# A nanobody against a DUF7264 domain-containing protein, swap by swap

Let us begin with a phenylalanine. It sat on a helix of our target, a DUF7264 domain-containing protein, and offered its aromatic ring to the binder, with acidic residues nearby and a proline-containing loop just beyond. The binder was a nanobody. All the structures here were predicted, and every shift in binding was a computer's assessment of those structures, with nothing measured.

The target sequence: MAGLGWTPYYEDINLRDGQDWITRIPRDAREGPIPAGTTTEVEWANGTTWAGEIEDDAVVFRVESEQADFIPQGTEHTIWVRYPNGDTETFDDYPFYVGKARRNAFTVRN

The starting nanobody: QVQLQESGGGLVQPGGSLRLSCAASGSTKIFPVMGWYRQDPGKGRELVALINNKLRALYAGSVKGRFTISRDNAKNTVYLEMSSLKPEDTAVYYCNAQDDSEDDIVLEFWGQGTQVTVSS

Computed backbone of the complex, before any changes:
Amino acid sequence: MAGLGWTPYYEDINLRDGQDWITRIPRDAREGPIPAGTTTEVEWANGTTWAGEIEDDAVVFRVESEQADFIPQGTEHTIWVRYPNGDTETFDDYPFYVGKARRNAFTVRN
Amino acid sequence: QVQLQESGGGLVQPGGSLRLSCAASGSTKIFPVMGWYRQDPGKGRELVALINNKLRALYAGSVKGRFTISRDNAKNTVYLEMSSLKPEDTAVYYCNAQDDSEDDIVLEFWGQGTQVTVSS
């Protein structure tokens, strides 16, 4: 069946010049708790990455504006969640979100 | 049409220095992001350094403290000053410029690459 468990959510990341990007993305309660040892990051198409944290049942990012200012409007992202796999002693990588950077229309560009 | 032209590559001994330059032609725009990527044979391109239009720099961990990126917006040129070069820095170095667009598509431009070889 198309879309089984492997289909990411589609959402843009909204960025404003000079503003930190701080977000909390709760996991759907129907999926159960986030396993211990899970890691997360934003991967940008220009080769930069933003490390995140798992807090309770949520994916959390705190990105300073100086780091976010390297991401032009329209740059593609993937928010990865990497679950530990005890059977293989590796990680199962899932794209949680995909989308683009959107810089606010009311913010002076550059 | 935007064209990026790299220069400054070459052969150098370990511990040596090189300065790469990349001039953009065909546009007077100040790109939001410019930078350098590198590629070993048989591998994908990896980020080396970026510089934004506010002149802030971001470096890959492997080059931080040894490489310095800068840009001259009047000349539409980006530079990479490489010092304390190591054999693992051997690669083809590609200049990159990234433009934003109002239709939510990043326009990327690439140079042809310049070879840097660090060998004793």
């Amino acid at each position: 069946m198309a879309g089984l468990g492997w289909t990411p959510y589609y959402e843009d990341i909204n960025l404003r010049d000079g503003q930190d990007w701080i977000t909390r993305i709760p996991r759907d309660a129907r999926e159960g708790p986030i396993p211990a040892g899970t890691t997360t990051e934003v991967e940008w198409a220009n080769g930069t990455t933003w490390a995140g944290e798992i807090e309770d049942d949520a994916v959390v990012f705190r990105v300073e504006s100086e780091q976010a200012d390297f991401i032009p409007q329209g740059t593609e992202h993937t928010i990865w969640v990497r679950y530990p796999n005890g059977d293989t002693e590796t990680f199962d990588d899932y794209p949680f979100y995909v989308g683009k950077a959107r810089r606010n229309a009311f913010t002076v560009r550059n | 049409q935007v064209q990026l032209q790299e220069s400054g590559g070459g052969l150098v001994q370990p511990g040596g220095s090189l300065r790469l330059s990349c001039a953009a032609s065909g546009s007077t725009k100040i790109f939001p992001v410019m930078g350098w990527y590198r590629q070993d044979p048989g591998k994908g391109r990896e980020l080396v350094a970026l510089i934004n239009n506010k002149l802030r720099a971001l470096y890959a961990g492997s080059v931080k403290g040894r490489f310095t990126i800068s840009r001259d917006n009047a000349k539409n040129t980006v530079y990479l000053e490489m010092s304390s070069l190591k054999p693992e820095d051997t690669a083809v170095y590609y200049c990159n410029a990234q433009d934003d667009s109002e239709d939510d598509i990043v326009l990327e431009f690439w140079g042809q690459g310049t070879q840097v070889t660090v060998s004793s």

Numbering ran sequentially along each chain, without an antibody scheme. At the outset, the nanobody surrounded that phenylalanine, target Phe70, with Val33 from CDR1 and Leu50, Asn52 and Leu58 from CDR2. Its framework met target Asn46 and Gly47, while CDR3 lay along target Pro72 to Thr75. Each step made a swap in the best nanobody so far, which we will call the working design.

## 1. p.Leu58Asn

The swap p.Leu58Asn, in CDR2, was predicted to destabilize the complex. Leucine had rested against target Thr48 and Phe70, whereas the asparagine variant could not be placed reliably. A polar amide was probably a poor substitute for hydrocarbon beside an aromatic ring, and Leu58 stayed.

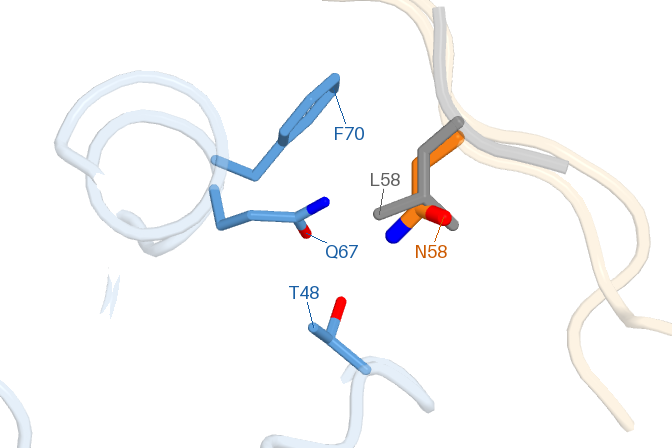
The p.Leu58Asn swap, with the old side chain in gray, the new one in orange, and target Thr48, Gln67 and Phe70 in blue. Here and below, any dashes link polar atoms that lie close in one sampled model; the discussion ignores those that don't recur across predictions.

## 2. p.Val106Leu

In CDR3, p.Val106Leu was predicted to stabilize the complex. Valine had lain against target Gly74 and Thr75; leucine kept Thr75 and reached Pro72. Elsewhere, nanobody Leu47 picked up contact with target Thr48. The longer side chain may have helped by covering the nonpolar proline ring. Leu106 entered the working design.

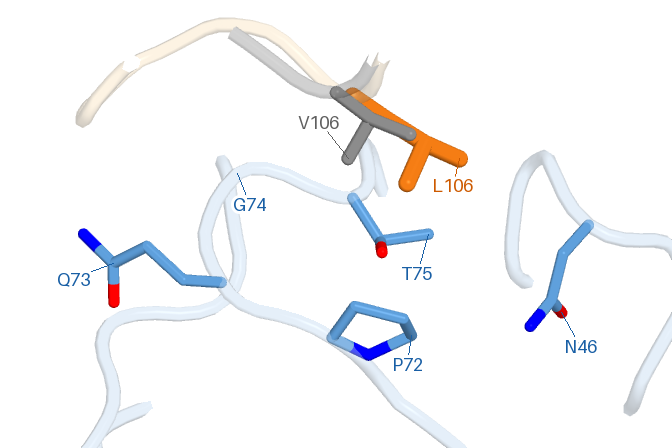
The p.Val106Leu swap beside target Asn46 and the stretch from Pro72 to Thr75.

## 3. p.Leu50Thr

Back in CDR2, p.Leu50Thr was predicted to destabilize the complex severely. Leu50 had pressed against target Phe70, and with threonine no dependable binding arrangement emerged. Being shorter and more polar, threonine presumably could not cover the ring as leucine had. The swap was dropped.

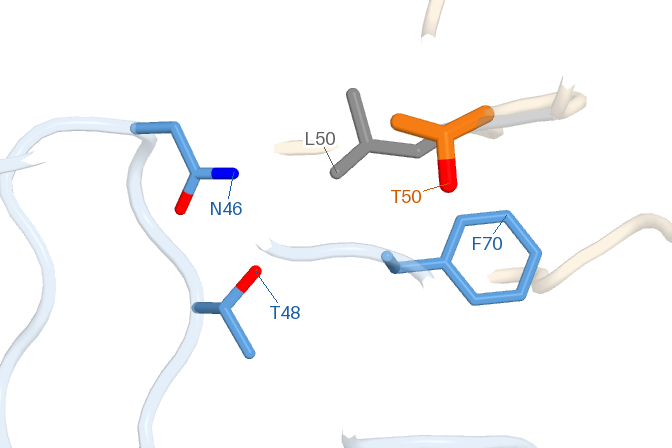
The p.Leu50Thr swap with target Asn46, Thr48 and Phe70.

## 4. p.Arg56Phe

The prediction for p.Arg56Phe, also in CDR2, was a destabilized complex. Arginine had leaned on target Glu66, and phenylalanine touched both Glu66 and Phe70. Notice that extra contact with the aromatic ring was not enough. Perhaps a rigid, nonpolar group made an awkward neighbor for a glutamate, whose charge prefers water or a polar partner. Arg56 remained.

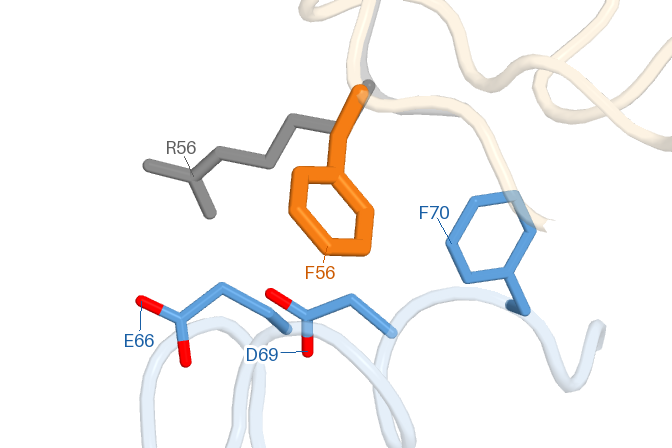
The p.Arg56Phe swap near target Glu66, Asp69 and Phe70.

## 5. p.Asp100Val

With p.Asp100Val, in CDR3, the complex was predicted to be greatly destabilized. Aspartate had sat against target Pro72 and Gln73, but the valine variant's placement was too uncertain to read. One interpretation is that this part of the target loop called for a polar partner, and valine's side chain could form no hydrogen bonds. The working design kept Asp100.

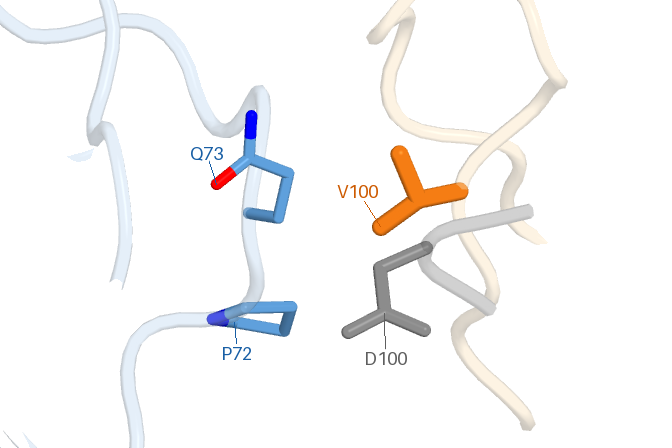
The p.Asp100Val swap next to target Pro72 and Gln73.

## 6. p.Ala57Met

Lengthening a CDR2 side chain through p.Ala57Met was predicted to destabilize the complex. Like alanine, methionine only grazed target Phe70, so the differences lay elsewhere. Nanobody Arg56 gained contact with Phe70, and nanobody Asp104 gained a hydrogen bond to target Gln73, but the salt bridge from nanobody Lys54 to target Asp69 disappeared. That loss may have outweighed the gains, and alanine stayed.

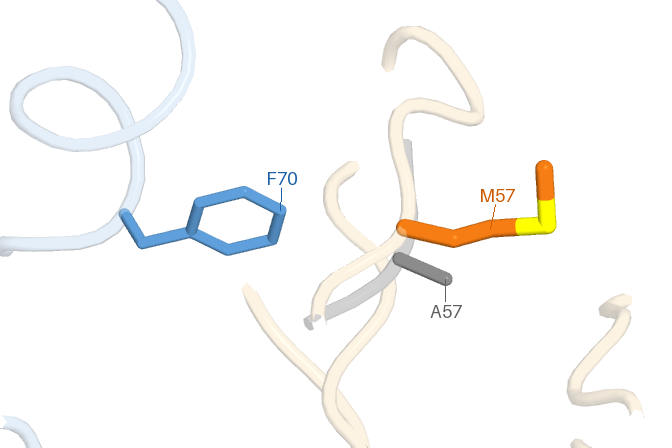
The p.Ala57Met swap with target Phe70.

## 7. p.Ala57Leu

At the same position, p.Ala57Leu was predicted to destabilize the complex strongly. Alanine had made only glancing contact with target Phe70, and leucine yielded no trustworthy structure for comparison. Added bulk might have disturbed the CDR2 neighbors that held the ring, although the contacts could not show this. The swap was discarded.

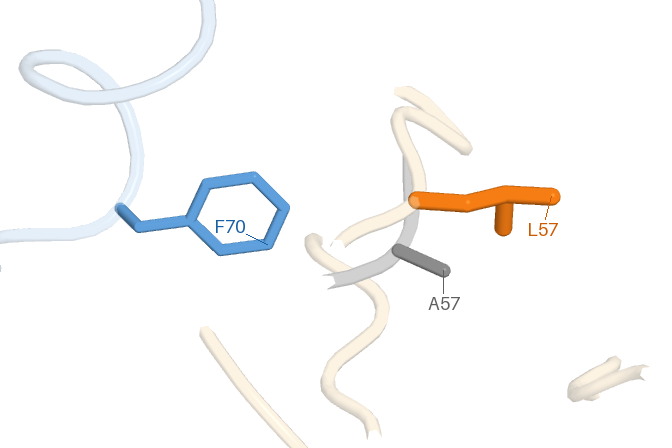
The p.Ala57Leu swap with target Phe70.

## 8. p.Leu58Val

A large destabilization was predicted for p.Leu58Val in CDR2. Where leucine had spanned target Thr48 and Phe70, valine left the nanobody's placement in doubt. Taken with the earlier asparagine, this suggested that hydrophobicity alone was insufficient and that leucine's reach and shape mattered. Leu58 was retained.

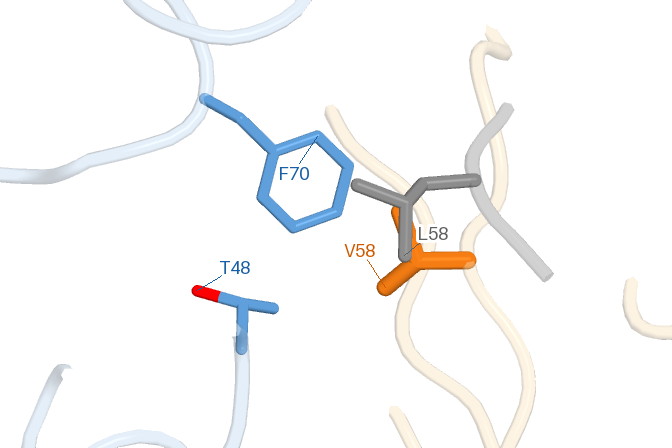
The p.Leu58Val swap beside target Thr48 and Phe70.

## 9. p.Asp100Gln

The CDR3 swap p.Asp100Gln was predicted to destabilize the complex. Aspartate had fitted against target Pro72 and Gln73, while glutamine gave no reliable picture of the interface. The penalty was smaller than for valine, so polarity may have counted for something, with aspartate's short length or negative charge also needed. Asp100 stayed.

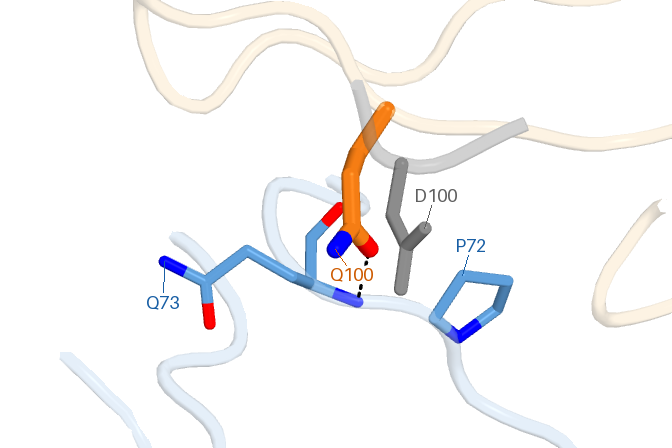
The p.Asp100Gln swap near target Pro72 and Gln73.

## 10. p.Ser101Gly

One residue along CDR3, p.Ser101Gly was predicted to stabilize the complex. Serine had made no lasting contact with the target, and glycine merely brushed target Gln73, so direct contacts explained little. Glycine can adopt backbone angles that other residues resist, which may have let the loop settle more comfortably. Gly101 joined Leu106 in the working design.

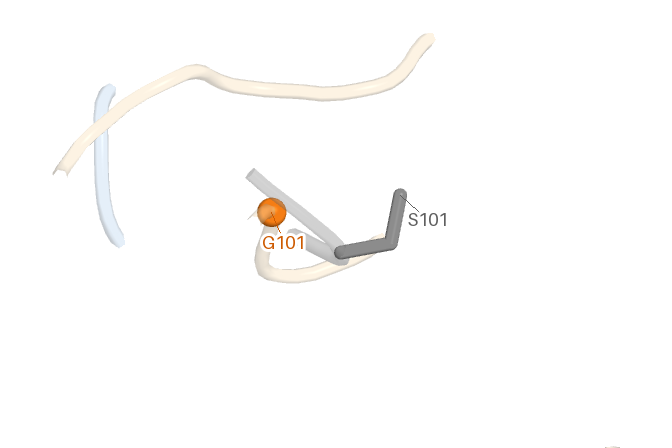
The p.Ser101Gly swap, with no target residue near enough to be drawn.

## 11. p.Leu50Met

In CDR2, p.Leu50Met was predicted to destabilize the complex by a wide margin. Leucine had lain on target Phe70, and the methionine variant could not be positioned with confidence. Methionine is hydrophobic too, but longer, unbranched and more flexible. Since threonine had also fared badly, the ring seemed to favor leucine's particular shape, and Leu50 was kept.

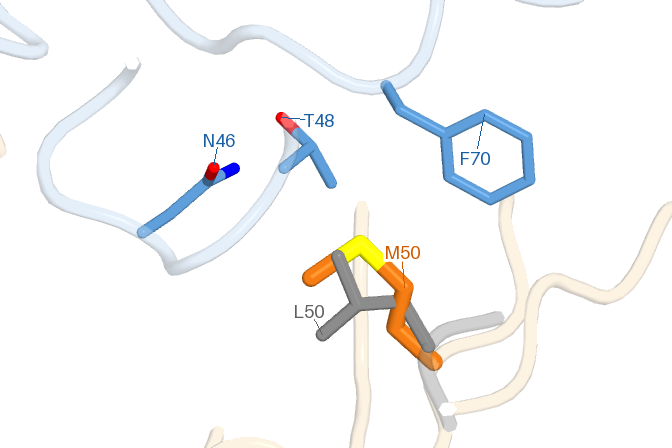
The p.Leu50Met swap with target Asn46, Thr48 and Phe70.

## 12. p.Pro32Lys

Over in CDR1, p.Pro32Lys was predicted to stabilize the complex greatly. The nanobody's proline had had no consistent partner on the target, whereas lysine settled against target Pro72. There were apparent costs: its positive charge came close to target Arg103, nanobody Arg56 lost a salt bridge to target Glu66, and nanobody Leu106 lost contact with target Thr75.

The hydrocarbon portion of lysine may have supplied useful packing, and removing proline may have freed the CDR1 backbone. Still, the contacts did not fully explain so large a gain. Lys32 was carried forward.

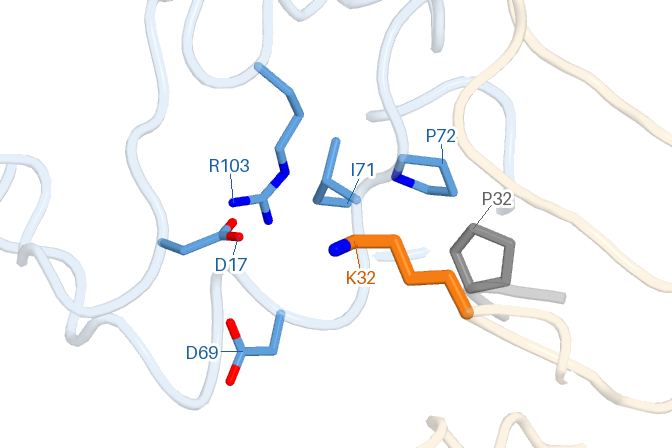
The p.Pro32Lys swap among target Asp17, Asp69, Ile71, Pro72 and Arg103.

## 13. p.Asp99Thr

For p.Asp99Thr, in CDR3, the predicted effect was to destabilize the complex. Aspartate had skimmed target Pro72 and Gln73, and threonine skimmed only Pro72. Next door, nanobody Gln98 lost its hydrogen bond to target Asn46. Asp99 may therefore have served mainly to hold its neighbor in position, and it remained in the working design.

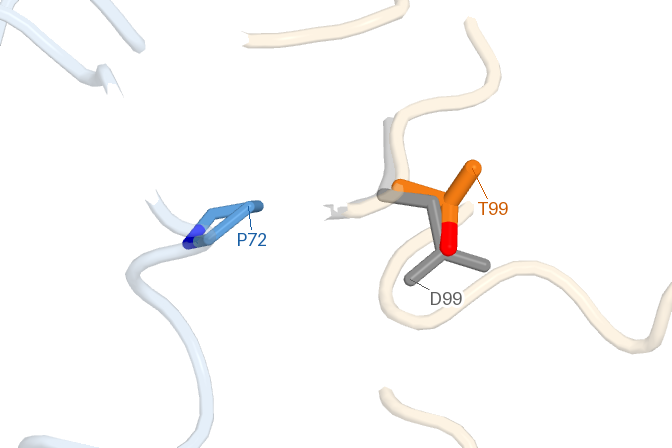
The p.Asp99Thr swap beside target Pro72.

## 14. p.Ile105Arg

Further along CDR3, p.Ile105Arg was predicted to leave the stability of the complex about the same. Both residues made only faint contact with target Gln73 and Gly74. Trading hydrocarbon for charge with so little effect suggested a side chain at the margin of the interface. The working design kept Ile105.

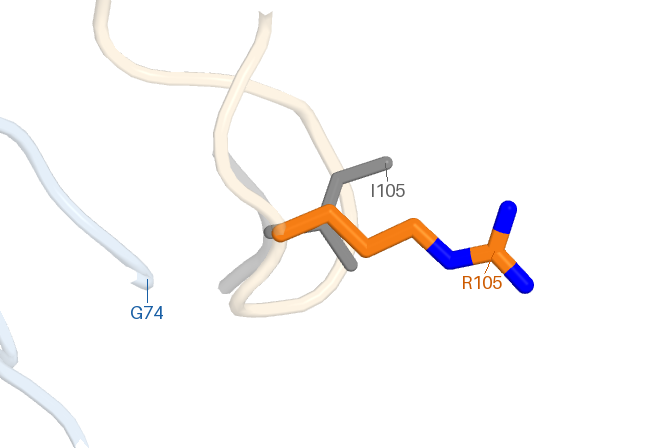
The p.Ile105Arg swap near target Gly74.

## 15. p.Ala57Ile

The CDR2 swap p.Ala57Ile was predicted to destabilize the complex. Isoleucine, like alanine, scarcely reached target Phe70, and nanobody Val33 lost its contact with target Pro72. As with methionine and leucine, a larger hydrophobic residue here brought a penalty, possibly by shifting how the nanobody sat. Ala57 stayed.

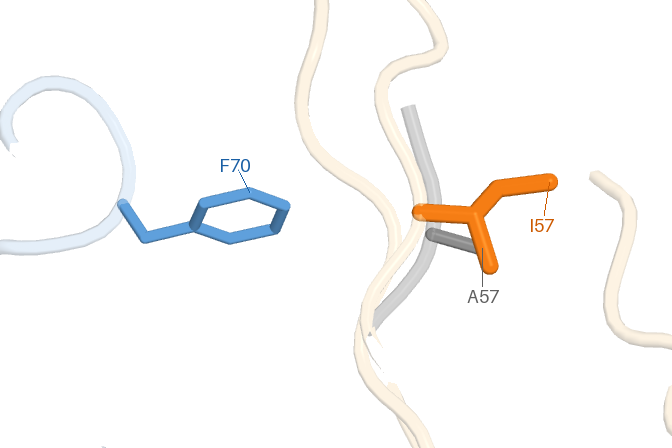
The p.Ala57Ile swap with target Phe70.

## 16. p.Arg56Gly

Removing a CDR2 side chain through p.Arg56Gly was predicted neither to stabilize nor to destabilize the complex appreciably. Arginine's contact with target Glu66 gave way to a light touch on Phe70, while nanobody Asn52 gained contact with target Asp69. Arginine thus looked dispensable, implying that the earlier phenylalanine had suffered from what it introduced. With no clear gain, Arg56 was retained.

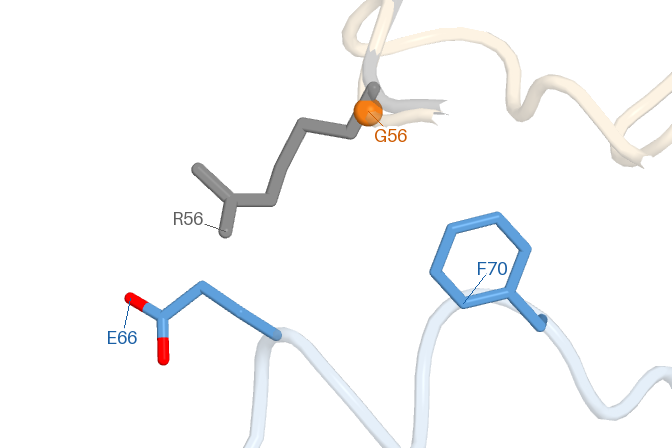
The p.Arg56Gly swap near target Glu66 and Phe70.

## 17. p.Gly101Leu

In CDR3, p.Gly101Leu was predicted to destabilize the complex sharply. Glycine's slight contact with target Gln73 vanished, leucine found no regular partner, and nanobody Gln98 lost its hydrogen bond to target Asn46. Glycine had now outperformed both serine and leucine, consistent with a loop that needed smallness or backbone freedom here. Gly101 stayed.

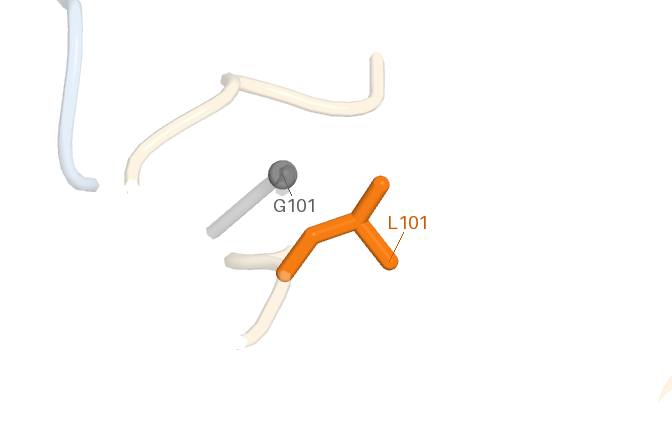
The p.Gly101Leu swap, with no target residue close enough to appear.

## What the predictions favored

The best design overall carried p.Pro32Lys/p.Ser101Gly/p.Val106Leu and was predicted to form a far more stable complex than the starting nanobody, with a confidently modelled interface.

Its sequence: QVQLQESGGGLVQPGGSLRLSCAASGSTKIFKVMGWYRQDPGKGRELVALINNKLRALYAGSVKGRFTISRDNAKNTVYLEMSSLKPEDTAVYYCNAQDDGEDDILLEFWGQGTQVTVSS

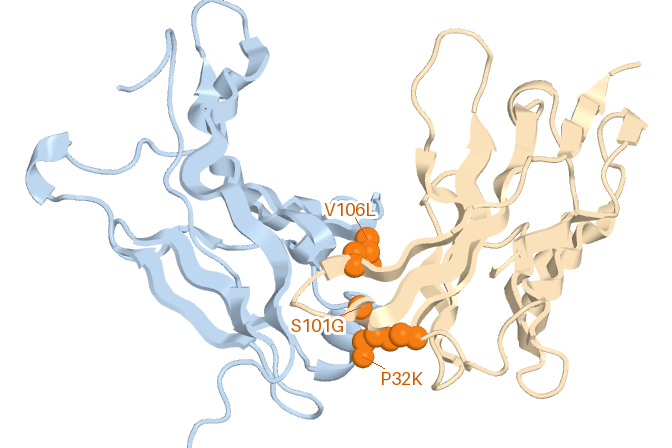
The whole final complex, with the target in pale blue, the nanobody in pale orange, and the side chains that differ from the start as orange spheres.

So what did this target want from a binder? Around target Phe70, the predictions favored closely fitted hydrophobic side chains, specifically leucines at nanobody positions 50 and 58. At target Pro72, they favored side chains long enough to reach the ring, supplied by nanobody Lys32 and Leu106. Nanobody Val33 spanned both rings, though it was never varied.

Polar contacts bordered this core. Aspartate was preferred at nanobody position 100, where it finally hydrogen-bonded to the backbone of target Gln73. Nanobody Tyr37 and Gln98 hydrogen-bonded to target Asn46, while nanobody Lys54 and Asp104 formed salt bridges with target Asp69 and Arg102, respectively. Apart from Asp100, these were not tested directly, but losing the Gln98 bond or the Lys54 bridge accompanied predicted destabilization.

Among the nanobody's supporting residues, the predictions favored alanine at 57, aspartate at 99 and glycine at 101, and tolerated glycine at 56 or arginine at 105. They argued against reshaping the leucines on the target's phenylalanine, replacing Asp100, putting a phenyl ring at 56, or adding hydrophobic bulk at 57 or 101.